Variants of a minibinder against DNA polymerase III subunit epsilon

The target is DNA polymerase III subunit epsilon from Ferrovum.

Target sequence: MRWVMLDTETTGLDPRQGHRLVEIGLVEILTRRRARTWHHYLNPRRESDPGALEKHGLTTDFLKDKPPFGSVVESFIEFLCDSPKGMPLNCLVIHNAAFDLGFLDHELSLLGRPALLAHLPEGVLVDSLKVARELFPGKRNSLDALCERYEIDHAHRTFHGALLDAELLGEVYLAMTRGQEHLLMPEETSPGSMQMPGYVASVSAHGLRVPKATEEEMEAHRTQLERIHQASGGRVLWRPEIA

Starting binder sequence: SEEEQEARDYAALQEYSAKFLAIAKEKGFTQTQIDIGLAMLEYAFNHYKGDEAIRMSKEIVESWAAR

In silico complex, binder last:
Amino acid sequence: MRWVMLDTETTGLDPRQGHRLVEIGLVEILTRRRARTWHHYLNPRRESDPGALEKHGLTTDFLKDKPPFGSVVESFIEFLCDSPKGMPLNCLVIHNAAFDLGFLDHELSLLGRPALLAHLPEGVLVDSLKVARELFPGKRNSLDALCERYEIDHAHRTFHGALLDAELLGEVYLAMTRGQEHLLMPEETSPGSMQMPGYVASVSAHGLRVPKATEEEMEAHRTQLERIHQASGGRVLWRPEIA
Amino acid sequence: SEEEQEARDYAALQEYSAKFLAIAKEKGFTQTQIDIGLAMLEYAFNHYKGDEAIRMSKEIVESWAAR
């Protein structure tokens, strides 16, 4: 299975108020082992809000010489759509995914391109904050909180950024999913009385079929929205370094 | 306790999410707008605590109400 962890840094909270991406990090995991990375700083052509600057530490002077998103967008999509060793993208994992997708889709729209998920196989999006919420209801499930909970060393990072946070997300997601490799031992086939609803998750390889379960897709989108009670993915704006 | 504070903050997250969703229905926000607004409230819950989390959540909802 091919997973890609995605994290971003931004100039602020709301792309519809003119905030832009300043960093994108991708970490590929093949069959539960880290593989390739993709990483770019981006010139947002504006200043970051003070809170965002405190979090990412990327000054306007540092970013002035970085490429715009348009210069890297083809490489970004190519990385996601790749099939190394014949493994197409199974999961795009993002912590508080609507936050990062809001920025990515805004950047794509400025280039006249379709939304990110329209470029990808159907059903690949995984919101890891939503997964964490199911495992740890009522708790803070920020990336840092999950690292502490799973005893993943993150205290040594001096420079928080989208690539490092995508790497940490990969370790967290591996930990969250390790117990879900249900080794249904045993005795074997008694597929019995288990009637899982919504076998809506029948496989859909977007490149292989046209969407036709439209009502089911709309239901899934609505359910995802109603069940999202997560904070922004991987954003830690109040870092101790400024204290 | 810290668990009690998290439970109070989580209840506030649910309260402000419901307020945001009511505004979204009243103003006819798109699904994309709803997704982003809820993600901003999750951000506040995960990065702020106590009165500060409430203040941020209130500012987020007010910002969306003004649109």
């Amino acid at each position: 299975m091919r997973w890609v962890m995605l994290d971003t840094e931004t100039t602020g909270l709301d792309p519809r108020q003119g905030h832009r991406l300043v960093e994108i990090g991708l970490v590929e995991i093949l069959t539960r082992r880290r593989a390739r990375t993709w990483h770019h700083y981006l010139n947002p052509r504006r200043e970051s809000d003070p809170g965002a600057l405190e979090k990412h530490g990327l000054t306007t002077d540092f970013l002035k010489d970085k490429p715009p998103f348009g210069s890297v967008v083809e490489s970004f999509i190519e990385f996601l759509c790749d099939s190394p060793k014949g493994m197409p993208l199974n999961c795009l994992v993002i912590h508080n995914a609507a936050f990062d997708l809001g920025f990515l889709d805004h950047e794509l729209s400025l280039l006249g391109r379709p939304a990110l998920l329209a470029h990808l196989p159907e059903g690949v999006l995984v919101d890891s904050l939503k997964v964490a919420r199911e495992l740890f209801p009522g708790k803070r499930n920020s990336l840092d909180a999950l690292c502490e909970r799973y005893e993943i060393d993150h205290a040594h990072r001096t420079f928080h950024g989208a690539l490092l946070d995508a790497e940490l997300l990969g370790e967290v997601y591996l930990a969250m999913t390790r117990g879900q490799e249900h080794l249904l031992m045993p005795e074997e086939t008694s597929p019995g009385s288990m009637q899982m609803p919504g076998y809506v998750a029948s496989v859909s390889a977007h490149g292989l079929r046209v969407p036709k379960a439209t009502e089911e897709e709309m239901e899934a989108h609505r359910t995802q929205l109603e069940r999202i009670h997560q904070a922004s993915g991987g954003r830690v704006l109040w870092r101790p370094e400024i204290a | 306790s810290e668990e009690e504070q998290e439970a109070r903050d989580y209840a506030a997250l649910q309260e402000y999410s419901a307020k945001f969703l009511a505004i979204a229905k009243e103003k006819g926000f798109t699904q994309t707008q709803i997704d982003i607004g809820l993600a901003m409230l999750e951000y506040a819950f995960n990065h702020y605590k106590g009165d500060e989390a409430i203040r941020m959540s209130k500012e987020i909802v007010e910002s969306w109400a003004a649109r």

All structures and binding outcomes here are computer predictions, not measurements.

1. With the starting binder as the reference, what happens if we change Y to D at position 43, in helix 2? Result: The change is predicted to weaken binding, so Y43 stays. The tyrosine rests against the target's L13, while aspartate, in a shifted pose, lies against L13 and F99. Contacts form elsewhere, but the binder's D9 and K49 both lose theirs with target R140. A likely cost is placing a small charged group among hydrophobic side chains that are better suited to an aromatic ring.

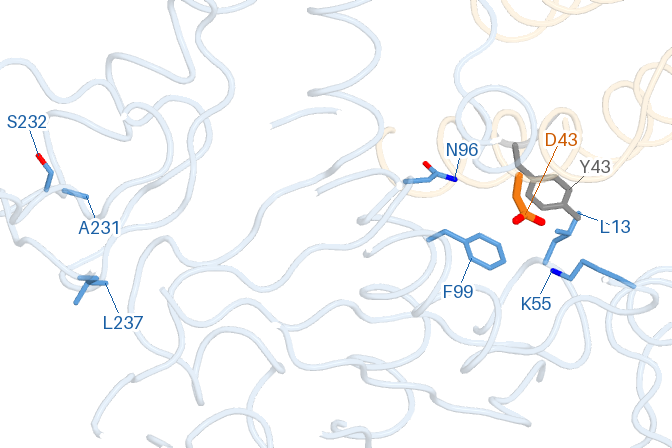
Y to D at position 43, with the old side chain gray, the new one orange and target residues blue, including L13, K55 and F99. Only one of the repeated predictions is pictured each time, with dashes for its possible hydrogen bonds; the text goes by what most predictions agree on, which may be fewer bonds.

2. What about R to H at position 67, the binder's last residue? Result: This candidate is predicted to improve binding and becomes the reference. Arginine forms a salt bridge with target D14. Histidine instead lies against target R16 and hydrogen bonds to it, and as the pose shifts, the binder's S63 also bonds to R16. A mostly neutral histidine is plausibly a better neighbour for that positive side chain than another arginine.

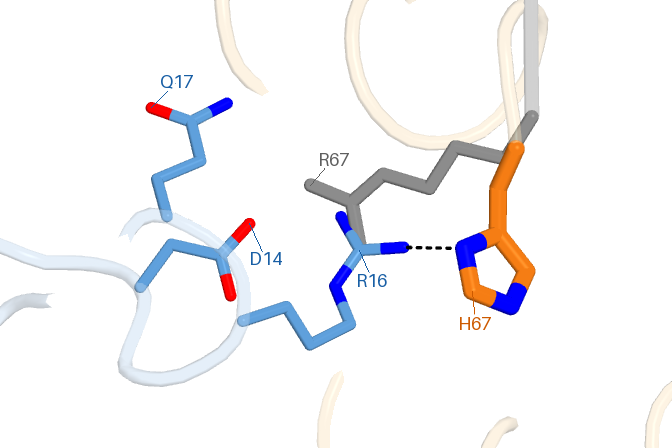
R to H at position 67, with target D14, R16 and Q17.

3. Does T to K at position 32, early in helix 2, make a difference? Result: Binding is predicted to stay about the same, and the reference stands. Threonine has no consistent partner on the target, whereas lysine makes a salt bridge with D105. Meanwhile the binder's M40 and H67 lose their packing against target L13 and R16, respectively. The gain and losses may cancel, or the bridge may be worth little, as is common where water competes for the charges.

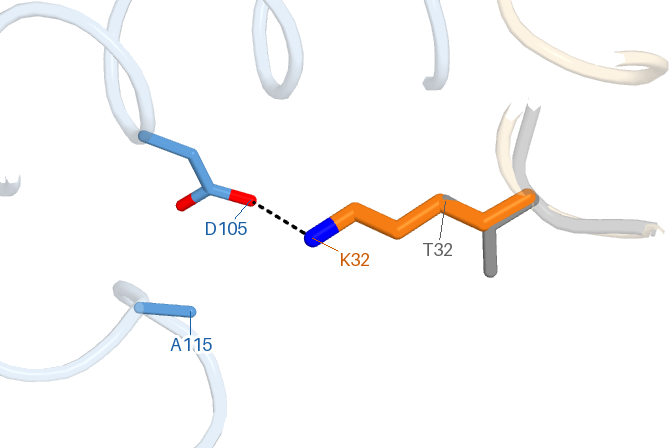
T to K at position 32, with the old binder overlaid on the new pose beside target D105 and A115.

4. Suppose we change I to R at position 54, in helix 3: what would you expect? Result: Predicted binding is essentially unchanged, and I54 stays. Neither side chain keeps in touch with the target, which probably explains why even a switch from hydrophobic to charged goes unnoticed.

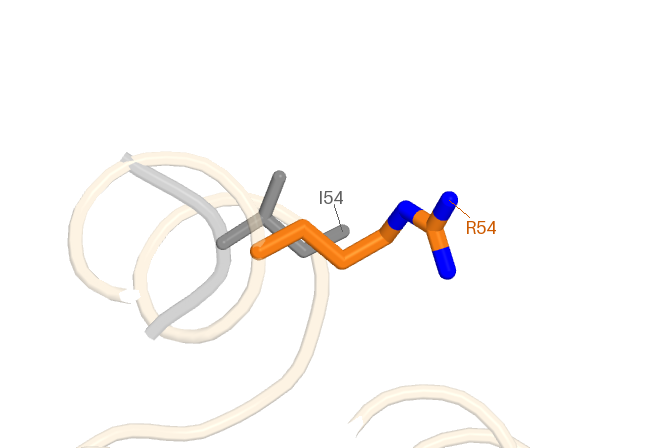
I to R at position 54, with no target residue near enough to draw.

5. What does a charge reversal do in helix 1, with E to K at position 6? Result: It is predicted to leave binding much as it is, and is not carried forward. Glutamate lies against target R140, while lysine pairs with target E148. The binder's N46 gains a hydrogen bond to R140, but its D9 loses a salt bridge to the same residue. With an opposite charge available to either side chain, this looks like an even exchange.

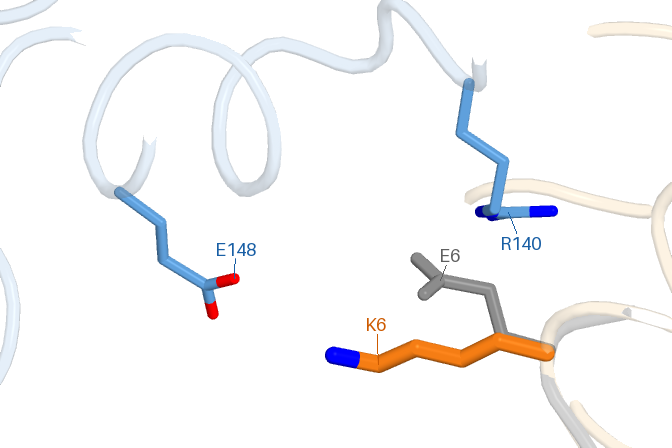
E to K at position 6, with the old binder overlaid on the new pose beside target R140 and E148.

6. How does the binder respond to A to M at position 39, in the middle of helix 2? Result: The change is predicted to impair binding severely, so A39 stays. Alanine nestles against target A98 and F99, and its backbone hydrogen bonds to target N96. The methionine candidate cannot be placed reliably on the target, so its contacts are unknown. The likely problem is that the helix comes too close here to fit a long side chain.

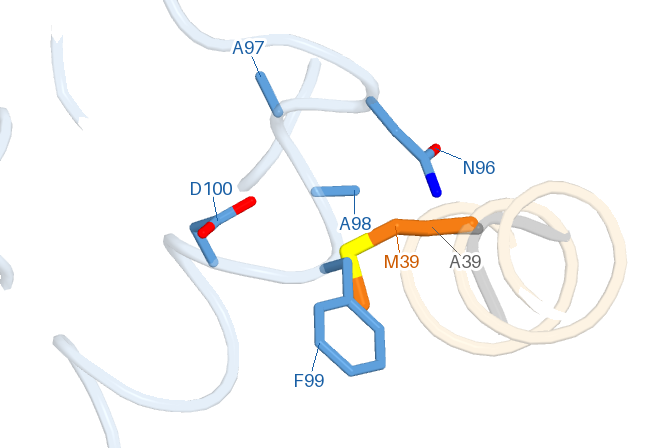
A to M at position 39, overlaid on the reference pose with target N96, A98 and F99.

7. One turn earlier in that helix, what follows from D to H at position 35? Result: This candidate is predicted to weaken binding greatly and is set aside. Aspartate only grazes target A98, and with histidine no dependable arrangement of the complex emerges. So light a contact does not explain so large a loss, though aspartate's small size or negative charge may matter.

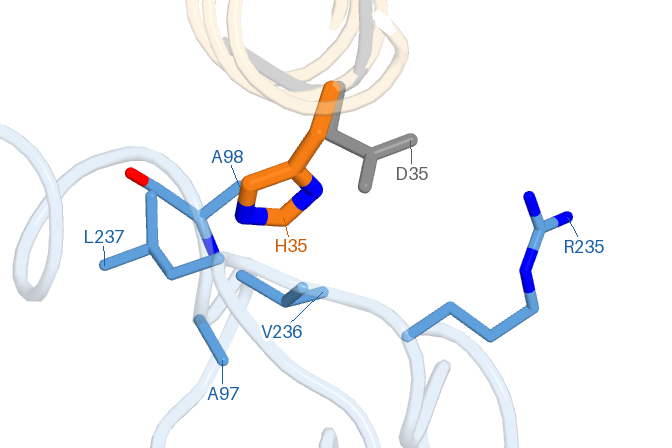
D to H at position 35, overlaid on the reference pose with target A97, A98 and R235.

8. Back in helix 1, what would E to P at position 6 do? Result: No real change in binding is predicted, and the reference keeps E6. Proline rests against target R140 as glutamate does, although the binder's M40 and H67 lose some packing. Proline often disrupts helices, but may be tolerated this near the start of one. Together with the lysine candidate, it suggests that position 6 does not need a negative charge.

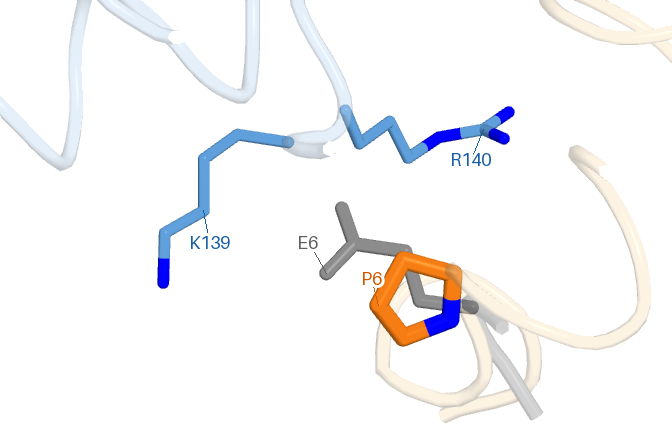
E to P at position 6, with target K139 and R140.

9. What if we remove a side chain from helix 2, with M to G at position 40? Result: Glycine is predicted to weaken binding sharply, so M40 remains. Methionine lies against target L13 and D14, whereas glycine merely brushes F99. The change probably leaves a gap in the interface, and glycine's flexibility may also destabilize the helix. This candidate cannot separate the two effects.

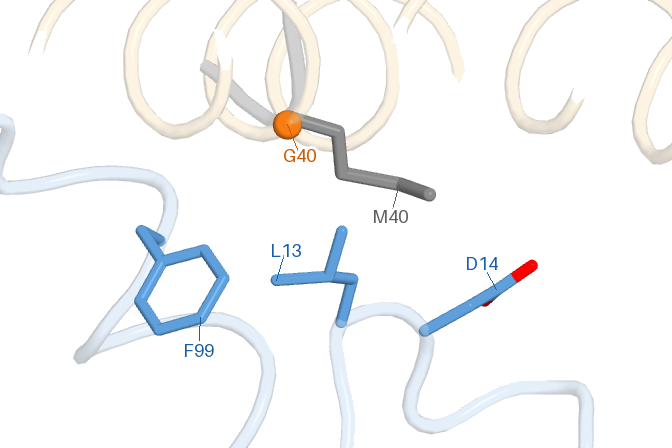
M to G at position 40, with target L13, D14 and F99.

10. How does I to V at position 60, in helix 3, compare with the reference? Result: The two are predicted to bind about equally, and I60 stays. Isoleucine sits against target L13, which the shorter valine only just reaches. Elsewhere, the binder's Y48 meets target G51 and its H67 loses packing against target R16. Close contact from position 60 appears to be dispensable.

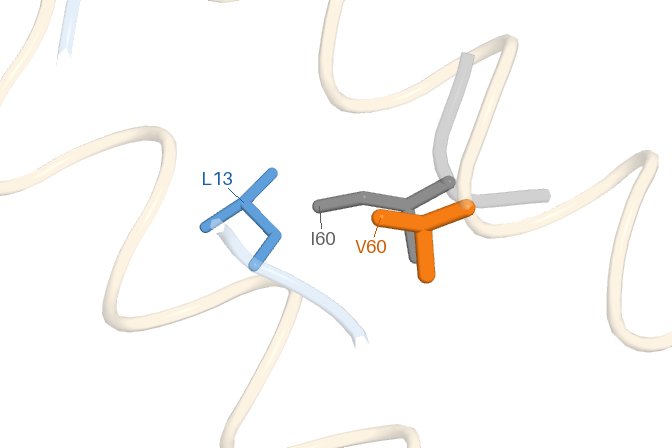
I to V at position 60, with target L13.

11. What do you expect from an aromatic ring in helix 2, with A to F at position 39? Result: This change is predicted to impair binding greatly, and the reference is kept. Alanine fits against target A98 and F99 with its backbone bonded to N96, but the phenylalanine candidate has no trustworthy pose. Both a flexible methionine and a rigid ring fare badly despite being hydrophobic, which points to a limit on size.

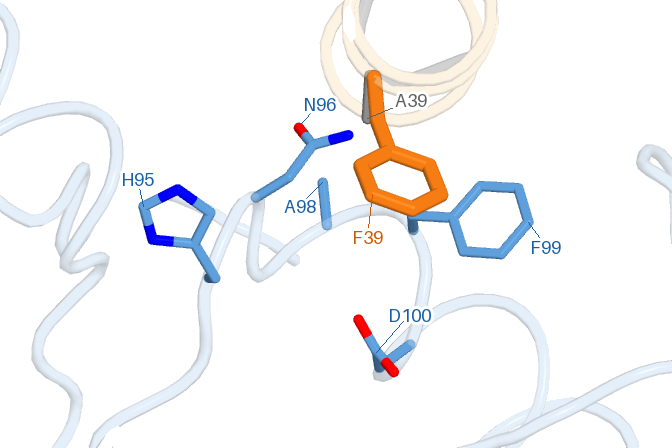
A to F at position 39, overlaid on the reference pose with target H95, N96, A98 and F99.

12. Near the end of helix 3, what comes of W to D at position 64? Result: Aspartate is predicted to weaken binding, so W64 is retained. Tryptophan lies against target R16. Aspartate makes a salt bridge to that arginine, but the binder's S63 and H67 lose their hydrogen bonds to it, and H67 its packing too. A broad ring suits arginine's flat charged group, and a charge pair apparently cannot replace that ring and the bonds around it.

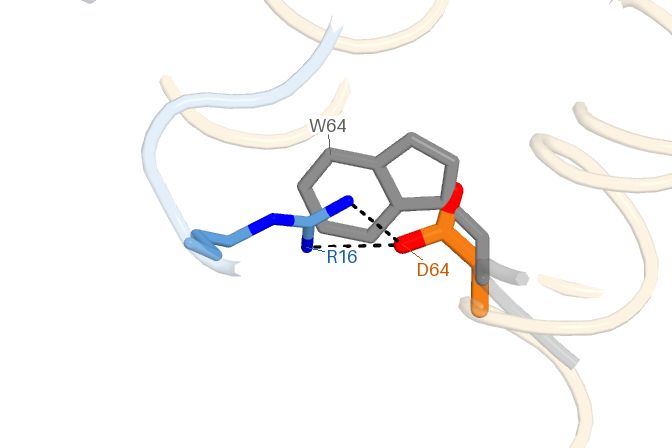
W to D at position 64, with target R16.

13. How does D to F at position 35, in helix 2, fare? Result: It is predicted to impair binding severely, and D35 stays. In place of aspartate's glancing contact with target A98, phenylalanine meets target W3, V131, Y173, M176 and T177 in a different pose. These largely hydrophobic contacts belong to another arrangement, so they are not simply added to the existing interface. As with histidine, a ring seems a poor substitute for the small acid.

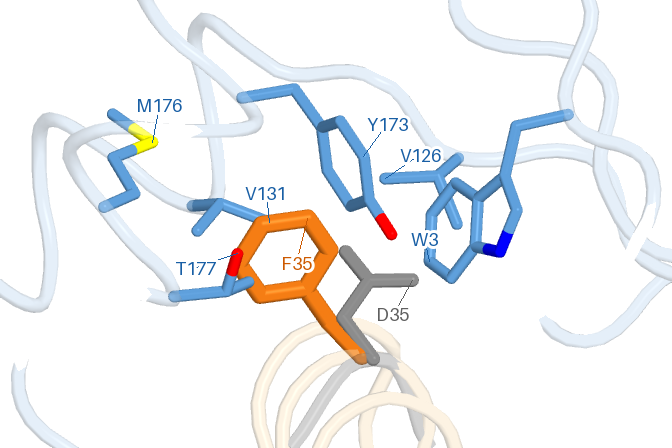
D to F at position 35, with the old binder overlaid on the new pose beside target W3, V131, Y173, M176 and T177.

14. What is the effect of I to L at position 36, in helix 2? Result: Leucine is predicted to strengthen binding, and this candidate, which also carries H67, becomes the reference. Isoleucine only skims target A98 and G102, while leucine settles against target P15. The binder's D9 gains packing against target R140, and its M40 loses contact with target L13. The two side chains are the same size, so the benefit probably comes from shape: leucine branches farther from the backbone and also favors a helix more.

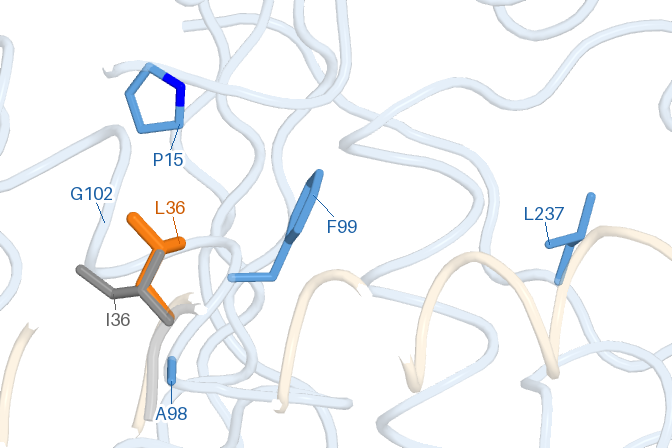
I to L at position 36, with target P15, A98, F99 and G102.

15. What happens when an acid in helix 2 is shortened, with E to D at position 42? Result: The change is predicted to improve binding and joins L36 and H67 in the reference. Both acids lie against target L129 and form a salt bridge with target R133. The pose shifts, and the binder's D9 loses its packing against target R140. The contacts alone do not explain the gain, though a shorter side chain may hold the same bridge with less loss of freedom.

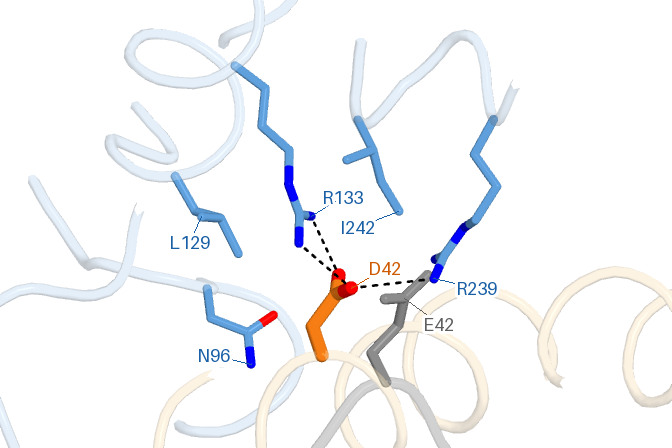
E to D at position 42, with target N96, L129 and R133.

16. What does A to V at position 44, also in helix 2, bring? Result: Binding is predicted to hold about level, so A44 stays. Alanine makes no lasting contact, and valine just reaches target L13. In the shifted pose the binder's I60 loses L13 while its F45 gains packing against target R140, which suggests that contact is redistributed with little net benefit.

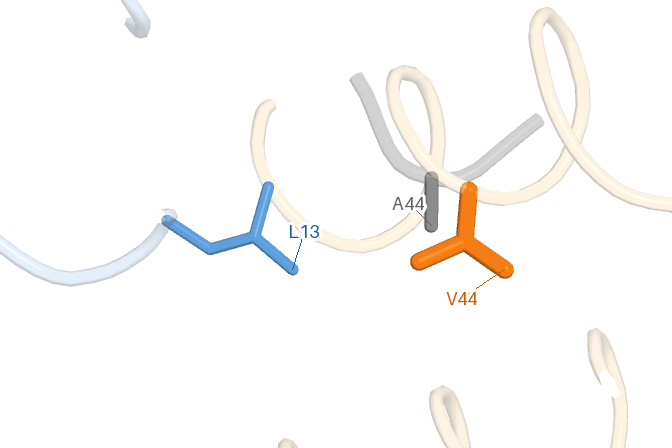
A to V at position 44, with target L13.

The best design overall carries R to H at position 67, I to L at position 36 and E to D at position 42. Together these changes are predicted to strengthen binding greatly over the starting binder, and the interface is modelled with confidence.

Final binder sequence: SEEEQEARDYAALQEYSAKFLAIAKEKGFTQTQIDLGLAMLDYAFNHYKGDEAIRMSKEIVESWAAH

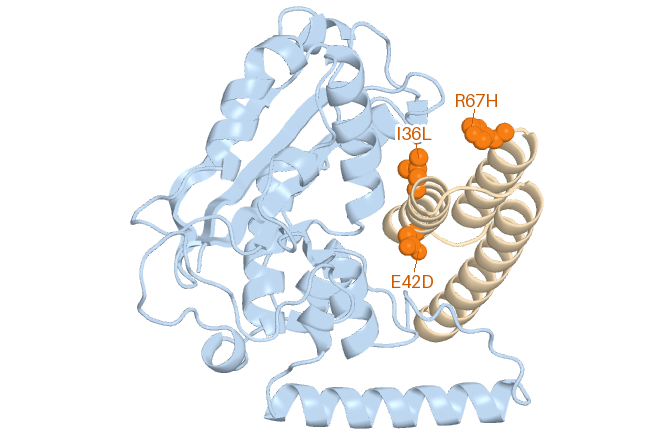
The whole final complex, with the target pale blue, the binder pale orange and side chains that differ from the start as orange spheres.

So what does this target want from a binder? The predictions favor a closely fitted helix 2, with leucine at position 36 against target P15, a tiny alanine at 39 against A98 and F99, a substantial side chain such as methionine at 40 beside D14, and an aromatic tyrosine at 43 against L13, K55 and F99. They also favor short acids at 42, paired with target R133, and at 35, where the reason is less clear. At the binder's far end, they favor S63, W64 and H67 gathered around target R16, offering hydrogen bonds and an aromatic surface. The binder's D9 and F45 engage target R140, though neither is tested directly, while positions 6, 32, 44, 54 and 60 tolerate the changes tried.

The predictions argue against bulk at 39, rings at 35, glycine at 40, and aspartate in place of the aromatic residues at 43 and 64. They reward a side chain that fits its surroundings more readily than one that merely adds a salt bridge.